# Shaping a nanobody against Strongyloides Urm1

The target was the ubiquitin-related modifier 1 (Urm1) homolog from Strongyloides. Its site combined helix and strand surfaces with several loops, including the tail of the chain.

Target sequence: MEVELQFGGGVEMIFNNQKSIKINLDNNKKWTVKDILEWLLENLMKDCETPEIFIVNGNVRPGILVLINDCDWEILDGVNTVINNNDVITFISTLHGG

Starting binder, a 120-residue nanobody: EVQLAESGGGLVEPGGSLRLSCAASGRDFSIYNMGWGRQAPGKQRELVATILPDGFPLYVDSVKGRFTISRDNAKNTVYLQMNSLKPEDTAVYYCNAELYEDVDDIDESWGQGTQVTVSS

A model of the two together, with the target as the first chain:
Amino acid sequence: MEVELQFGGGVEMIFNNQKSIKINLDNNKKWTVKDILEWLLENLMKDCETPEIFIVNGNVRPGILVLINDCDWEILDGVNTVINNNDVITFISTLHGG
Amino acid sequence: EVQLAESGGGLVEPGGSLRLSCAASGRDFSIYNMGWGRQAPGKQRELVATILPDGFPLYVDSVKGRFTISRDNAKNTVYLQMNSLKPEDTAVYYCNAELYEDVDDIDESWGQGTQVTVSS
């Protein structure tokens, strides 16, 4: 299945300023956001010296917004949200509220 | 908005070093992602280094180990130390300030640019 990953707010620097990356995932498995984060660590971020700026303990760093097809993941199932073919996942590092 | 003024560009031989500075004014600098982008002739401007409000630096692969970004929030200044410079680093370097207030609400400013030329 194909998924589009979008990055902003500095997270794209990890991916050499790529703001959008399309990835192909094995259809023989159910993919959650947690599984996508693990996949990122093992594949696109395998040489990242500072992965904790984005991914910490199976979750995103505090202050990163996660959208699934423009819907905040906290309205869904968070890290347990199931990802389907052609889904768009957006990761943006934002200002924490004052 | 944030206003940005770059300095420190110049002509340098391959293998040389330069230190760029960017003075920020207008708003509270400390909450912005600060960065440096560059635009080579015929190419789009792209970020090469960014430093988060808490001081965490990020780099593109082509400059890792050679460039060091830092910030001094008390002086509203961001720096780029560029070492082991190569001809492909030749570009206009722009200071960048970026703040995502929401996914669709981006406060971004760029400076006027400073020329860096790496040539023998």

Every structure and outcome here came from prediction rather than measurement. Numbering runs sequentially along each chain and follows no antibody scheme. Each trial mutated the working design, the best binder up to that point.

## CDR1 and CDR2

The first trial combined N33Y in CDR1 with L58D in CDR2. The starting binder could not be placed reliably on the target, so neither old residue had known partners. Predicted recognition of the target was poorer in the variant, and it was dropped. Its placement was also uncertain, leaving no basis for blaming either mutation.

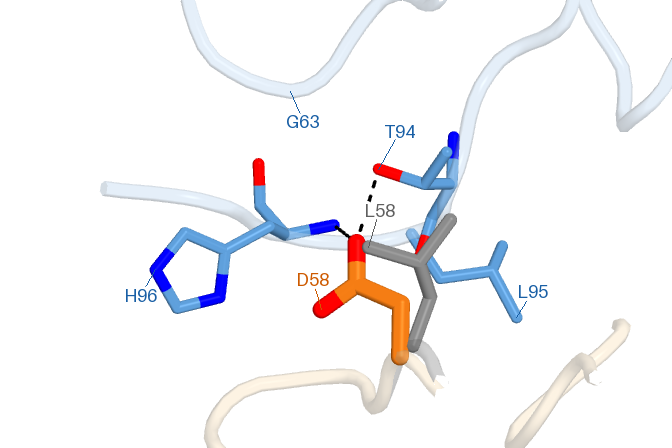
L58D near target G63, T94, L95 and H96, with the old binder laid onto the new pose (old side chain gray, new orange, target residues blue). Throughout, dashed lines are the polar contacts of just the one model drawn; some don't hold up in repeat predictions, and the text doesn't count them.

Y59L replaced a CDR2 tyrosine, likewise without assignable contacts, with a smaller aliphatic residue. Next to the working design, the variant was predicted to bind worse and was set aside. No dependable pose emerged to explain why.

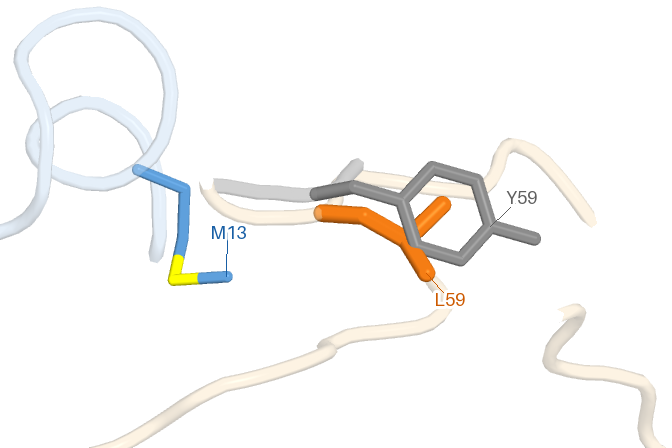
Y59L beside target M13.

F56W enlarged another CDR2 aromatic whose partners were unknown. It made predicted binding stronger and was kept. The binder now had a credible pose, with W56 against target E52 and I53. The broader indole ring probably offered more surface to the isoleucine and the aliphatic stem of the glutamate.

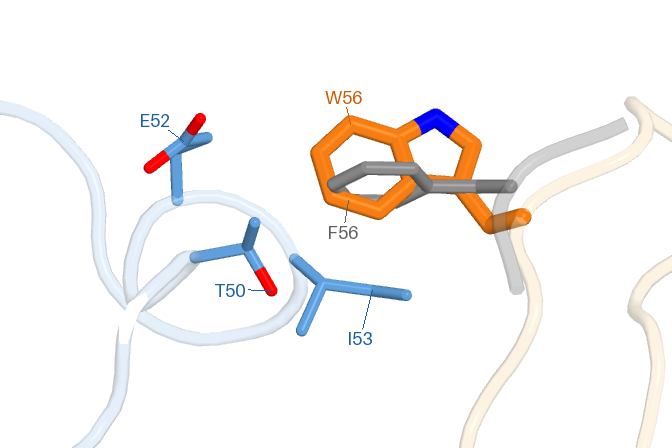
F56W with target T50, E52 and I53.

## CDR3 and the edge of CDR2

E98P removed a CDR3 glutamate that sat close to target E12, another negative charge. Compared with the working design, the computed result was worse, and E98 stayed. The pose became uncertain again. Any relief from repulsion may have been outweighed by the loss of a side chain or backbone shape that supported the loop.

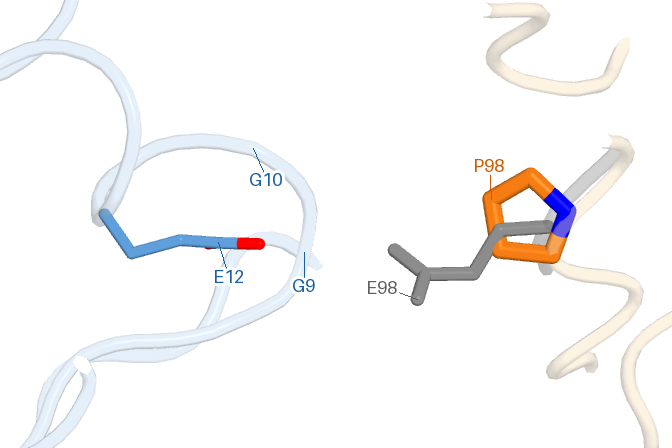
E98P near target G9, G10 and E12, with the variant laid onto the earlier design's pose.

E101S shortened a CDR3 residue that only grazed target H96. Its predicted effect on binding was unfavorable, so it was discarded. The variant had no reliable placement, and so faint an original contact did little to explain that.

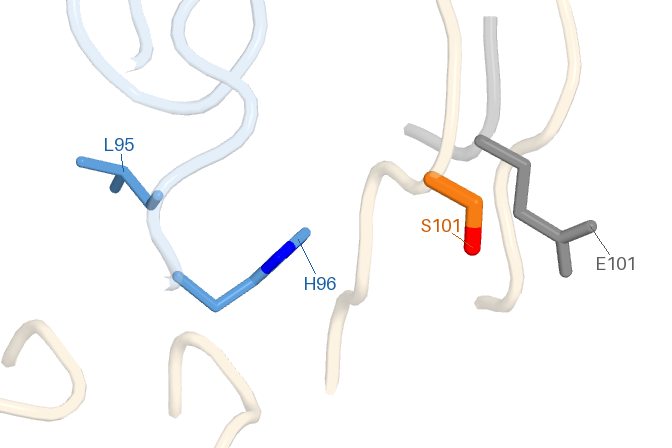
E101S beside target L95 and H96.

The next trial joined Y59F in CDR2 with L99V in CDR3. Y59 brushed target M13, while L99 rested on target L95. With both mutations, modelled binding appeared enhanced, and the pair entered the working design. F59 still brushed M13, V99 touched L95 only lightly, and binder Y100 lost its packing on target G8. These contacts did not account for the gain. The β-branched valine might have steadied CDR3, but this trial could not separate the two mutations.

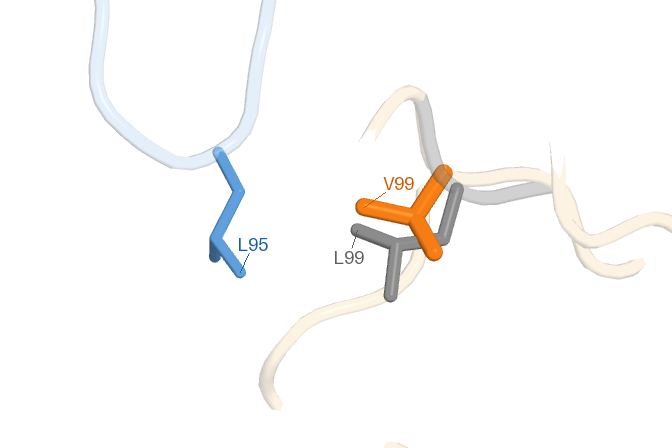
L99V beside target L95.

V103Y put a large aromatic in place of a CDR3 valine that lay against target L67 and I92. Predicted recognition was essentially intact, and the working design retained valine. Tyrosine kept the contact with L67 but lost I92, suggesting that this hydrophobic strand surface tolerated extra bulk without rewarding it.

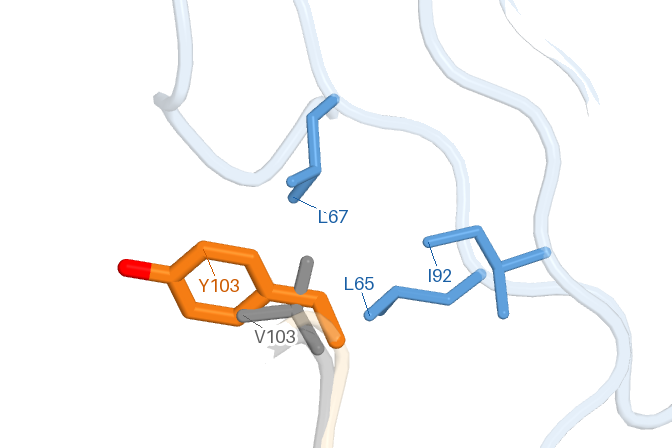
V103Y with target L65, L67 and I92.

## CDR2 near target I53 and R61

D54P replaced a CDR2 aspartate that formed a salt bridge with target R61. The variant was predicted to bind far better than the working design and was carried forward. P54 made no consistent contact with the target. Instead, binder W56 gained packing on R61 and left target T50 and E52, while binder L52 left target I53.

Proline restricts the backbone, so it may have held CDR2 in a shape that presented tryptophan to the arginine. Arginine packs well against aromatic rings, whereas an exposed salt bridge often contributes little because water solvates both charges.

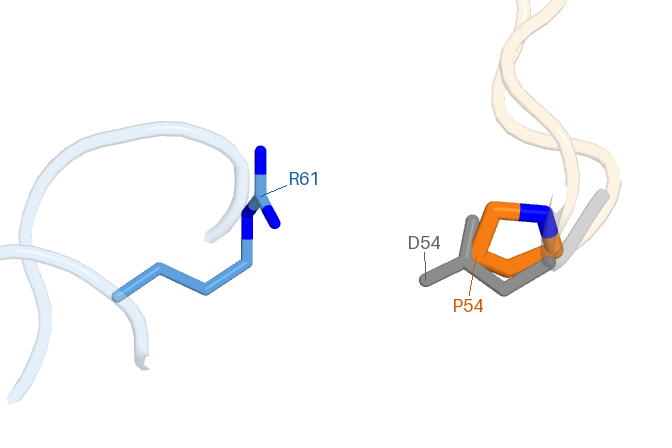
D54P near target R61.

W56Y tried a smaller aromatic where tryptophan lay against target I53 and R61. It weakened predicted binding and was not adopted. Tyrosine reached both of the same partners, so the likely difference was how much of them a single ring could cover.

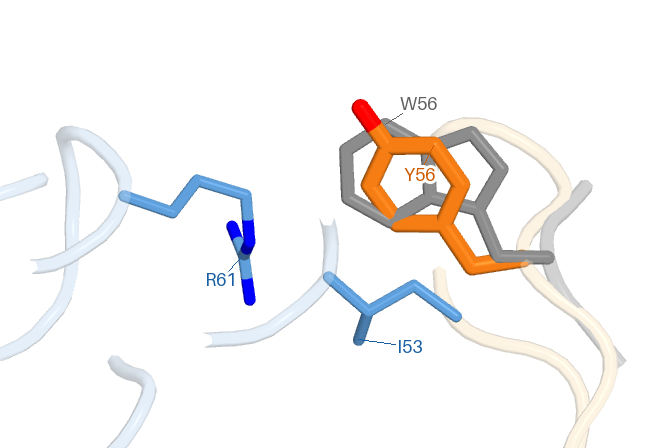
W56Y with target I53 and R61.

W56E put a negative charge at that same position against target I53 and R61. The computed outcome was far worse than the working design, and tryptophan stayed. E56 still touched I53 but lost R61 and lay near the like-charged target E52. Binder E101 gained packing on target L95. Losing the ring while adding repulsion plausibly explained why this cost more than tyrosine.

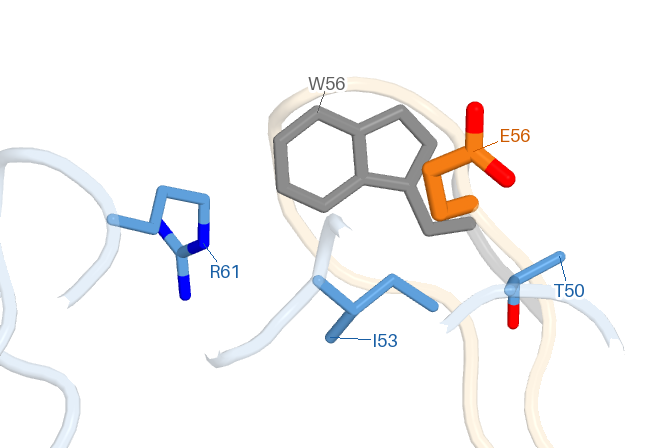
W56E with target T50, I53 and R61.

## Residues facing the target's tail and glycine loop

W56F+V99R changed both the tryptophan on target I53 and R61 and the valine, which by now packed against target L95. The predicted effect was strongly unfavorable, and neither mutation was kept. F56 and R99 retained those partners, but binder V60 lost target N16 and binder Y100 lost target T94. A smaller ring, a long charged side chain beside leucine, or both could have shifted the interface.

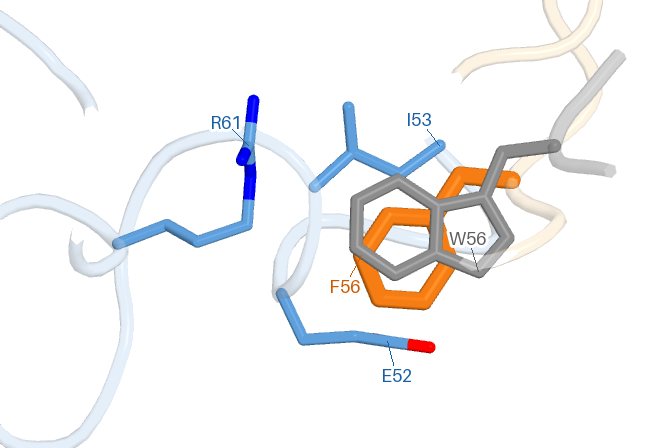
W56F with target E52, I53 and R61.

I31T+E98L altered a CDR1 isoleucine resting on target L95 and the glutamate near target E12. In their presence, modelled binding appeared greatly diminished, so the pair was dropped. T31 still met L95, and L98 packed on target G9. Threonine may have offered too little hydrophobic surface, or E98 may have had a structural role. Neither trial that removed this apparent charge clash had helped.

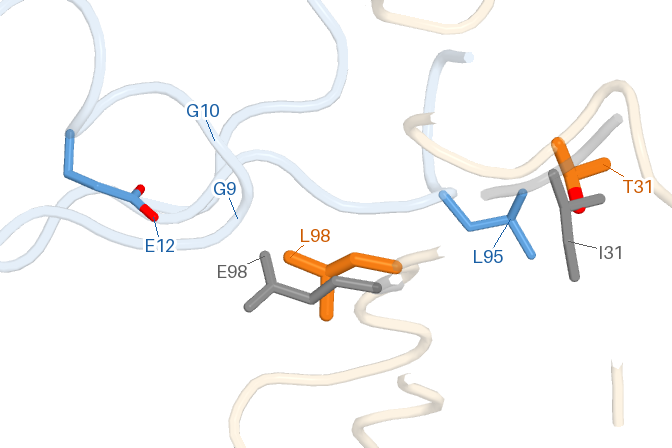
I31T+E98L with target G9, G10, E12 and L95.

N33L replaced the CDR1 asparagine that hydrogen-bonded to the backbone of target G9. Predicted recognition was much poorer, and asparagine was retained. Leucine only skimmed G9 and G10, and binder framework residue L47 lost its packing on target M13. Glycines leave their backbone accessible to polar partners, and leucine, though similar in size to asparagine, could not supply the hydrogen bond that probably positioned the binder.

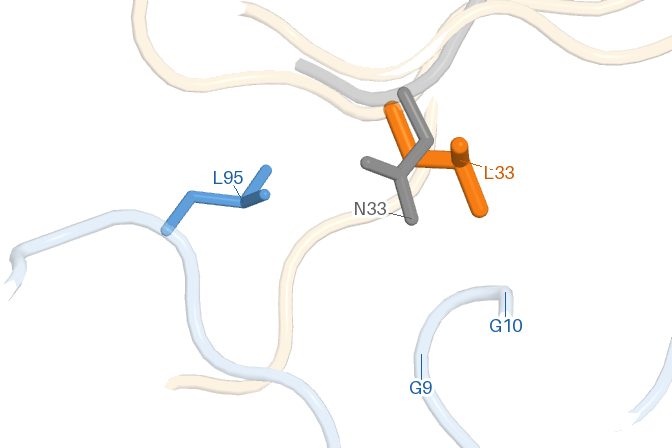
N33L with target G9, G10 and L95.

## Around target M13 and the flanking loops

T50Y+L58I changed two CDR2 residues. Binder T50 packed on target M13, and L58 on target M13, I14 and I53. The variant was expected to bind far worse than the working design and was discarded. It had no trustworthy pose. Tyrosine may have crowded M13, or isoleucine's earlier branching may have spoiled the fit, but their effects could not be separated.

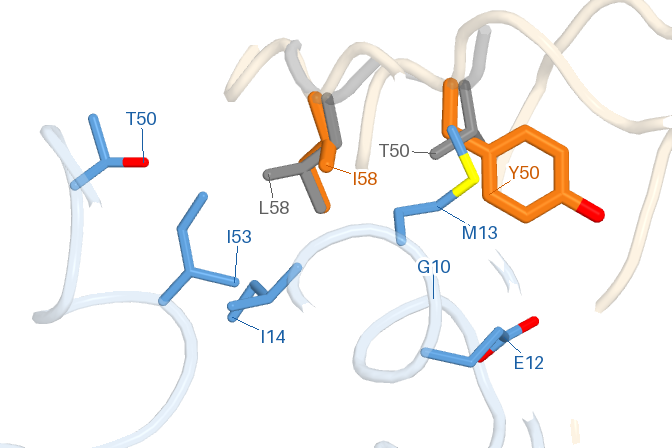
T50Y+L58I with target G10, E12, M13, I14, T50 and I53.

N33A+E101N altered two hydrogen-bonding residues: N33 met the backbone of target G9, and E101 now made a backbone hydrogen bond to target H96. The pair made predicted binding much weaker and was not kept. The binder could no longer be placed with confidence. Both positions had already suffered from single mutations, so either could have contributed here.

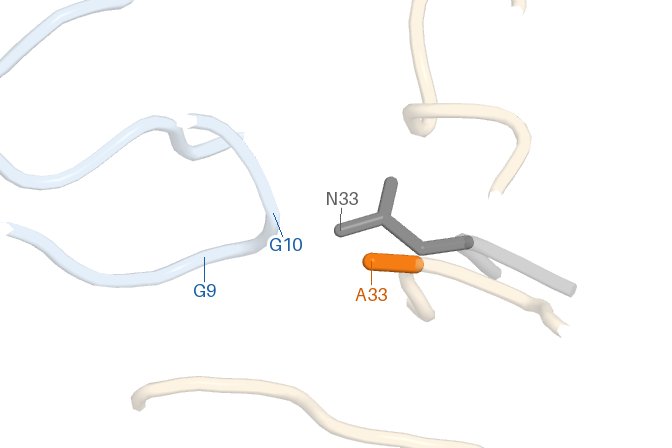
N33A beside target G9 and G10.

F59Y restored the original tyrosine where phenylalanine lightly touched target M13. The computed result was about equivalent, and F59 stayed. Tyrosine made the same glancing contact, so the hydroxyl seemed unimportant. This pointed to L99V as the likelier source of the earlier paired gain, although the background had since changed.

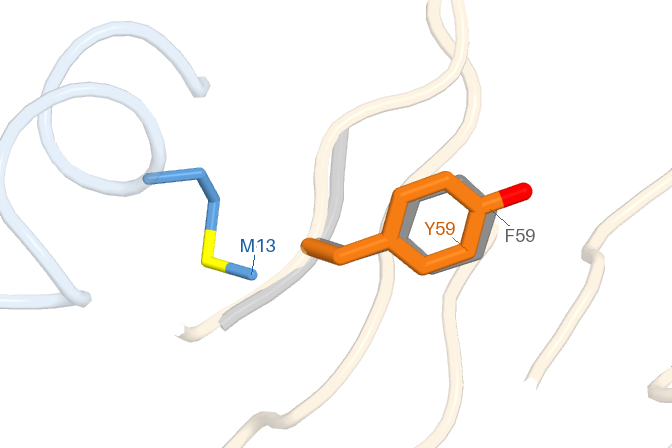
F59Y beside target M13.

## The whole interface

The best design carried D54P+F56W+Y59F+L99V. It had a confident modelled interface and was predicted to bind far better than the starting nanobody.

Final sequence: EVQLAESGGGLVEPGGSLRLSCAASGRDFSIYNMGWGRQAPGKQRELVATILPPGWPLFVDSVKGRFTISRDNAKNTVYLQMNSLKPEDTAVYYCNAEVYEDVDDIDESWGQGTQVTVSS

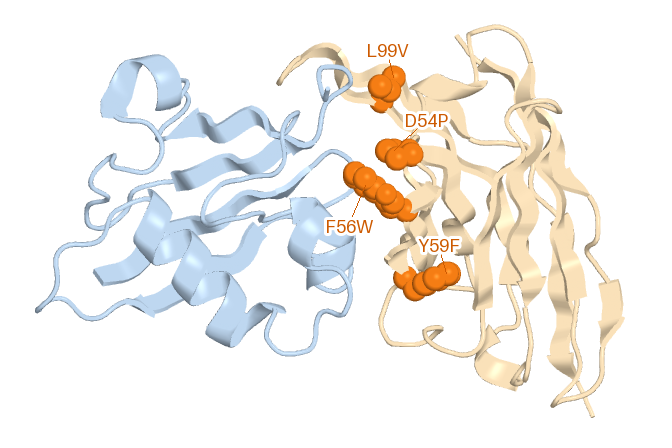
The final complex, with the target pale blue, the binder pale orange and side chains that differ from the start as orange spheres.

The predictions favored a broad aromatic at binder position 56, ideally tryptophan, against target I53 and R61, with proline at 54. They also favored asparagine at 33 for the backbone of target G9.

Target M13 was surrounded by binder L47, T50, L58 and V60, while binder V60 and D61 met target N16. At the tail, hydrophobic I31 and V99 of the binder covered target L95. Binder Y100 packed on target G9, I92 and T94 and formed a backbone-to-backbone hydrogen bond with L95, alongside the bond from binder E101 to target H96. Binder V103 sufficed for target L67 and I92, and either phenylalanine or tyrosine suited position 59. Several of these residues, including Y100, were never mutated, so their importance rested on modelled contacts alone.

The predictions argued against a smaller ring or negative charge at 56, a nonpolar residue at 33, and shortening E101. They gave no support for replacing E98 merely because it neighbored a like charge. Bulk at 50, altered branching at 58, polarity at 31 and charge at 99 also warranted caution, though each was tested only alongside another mutation.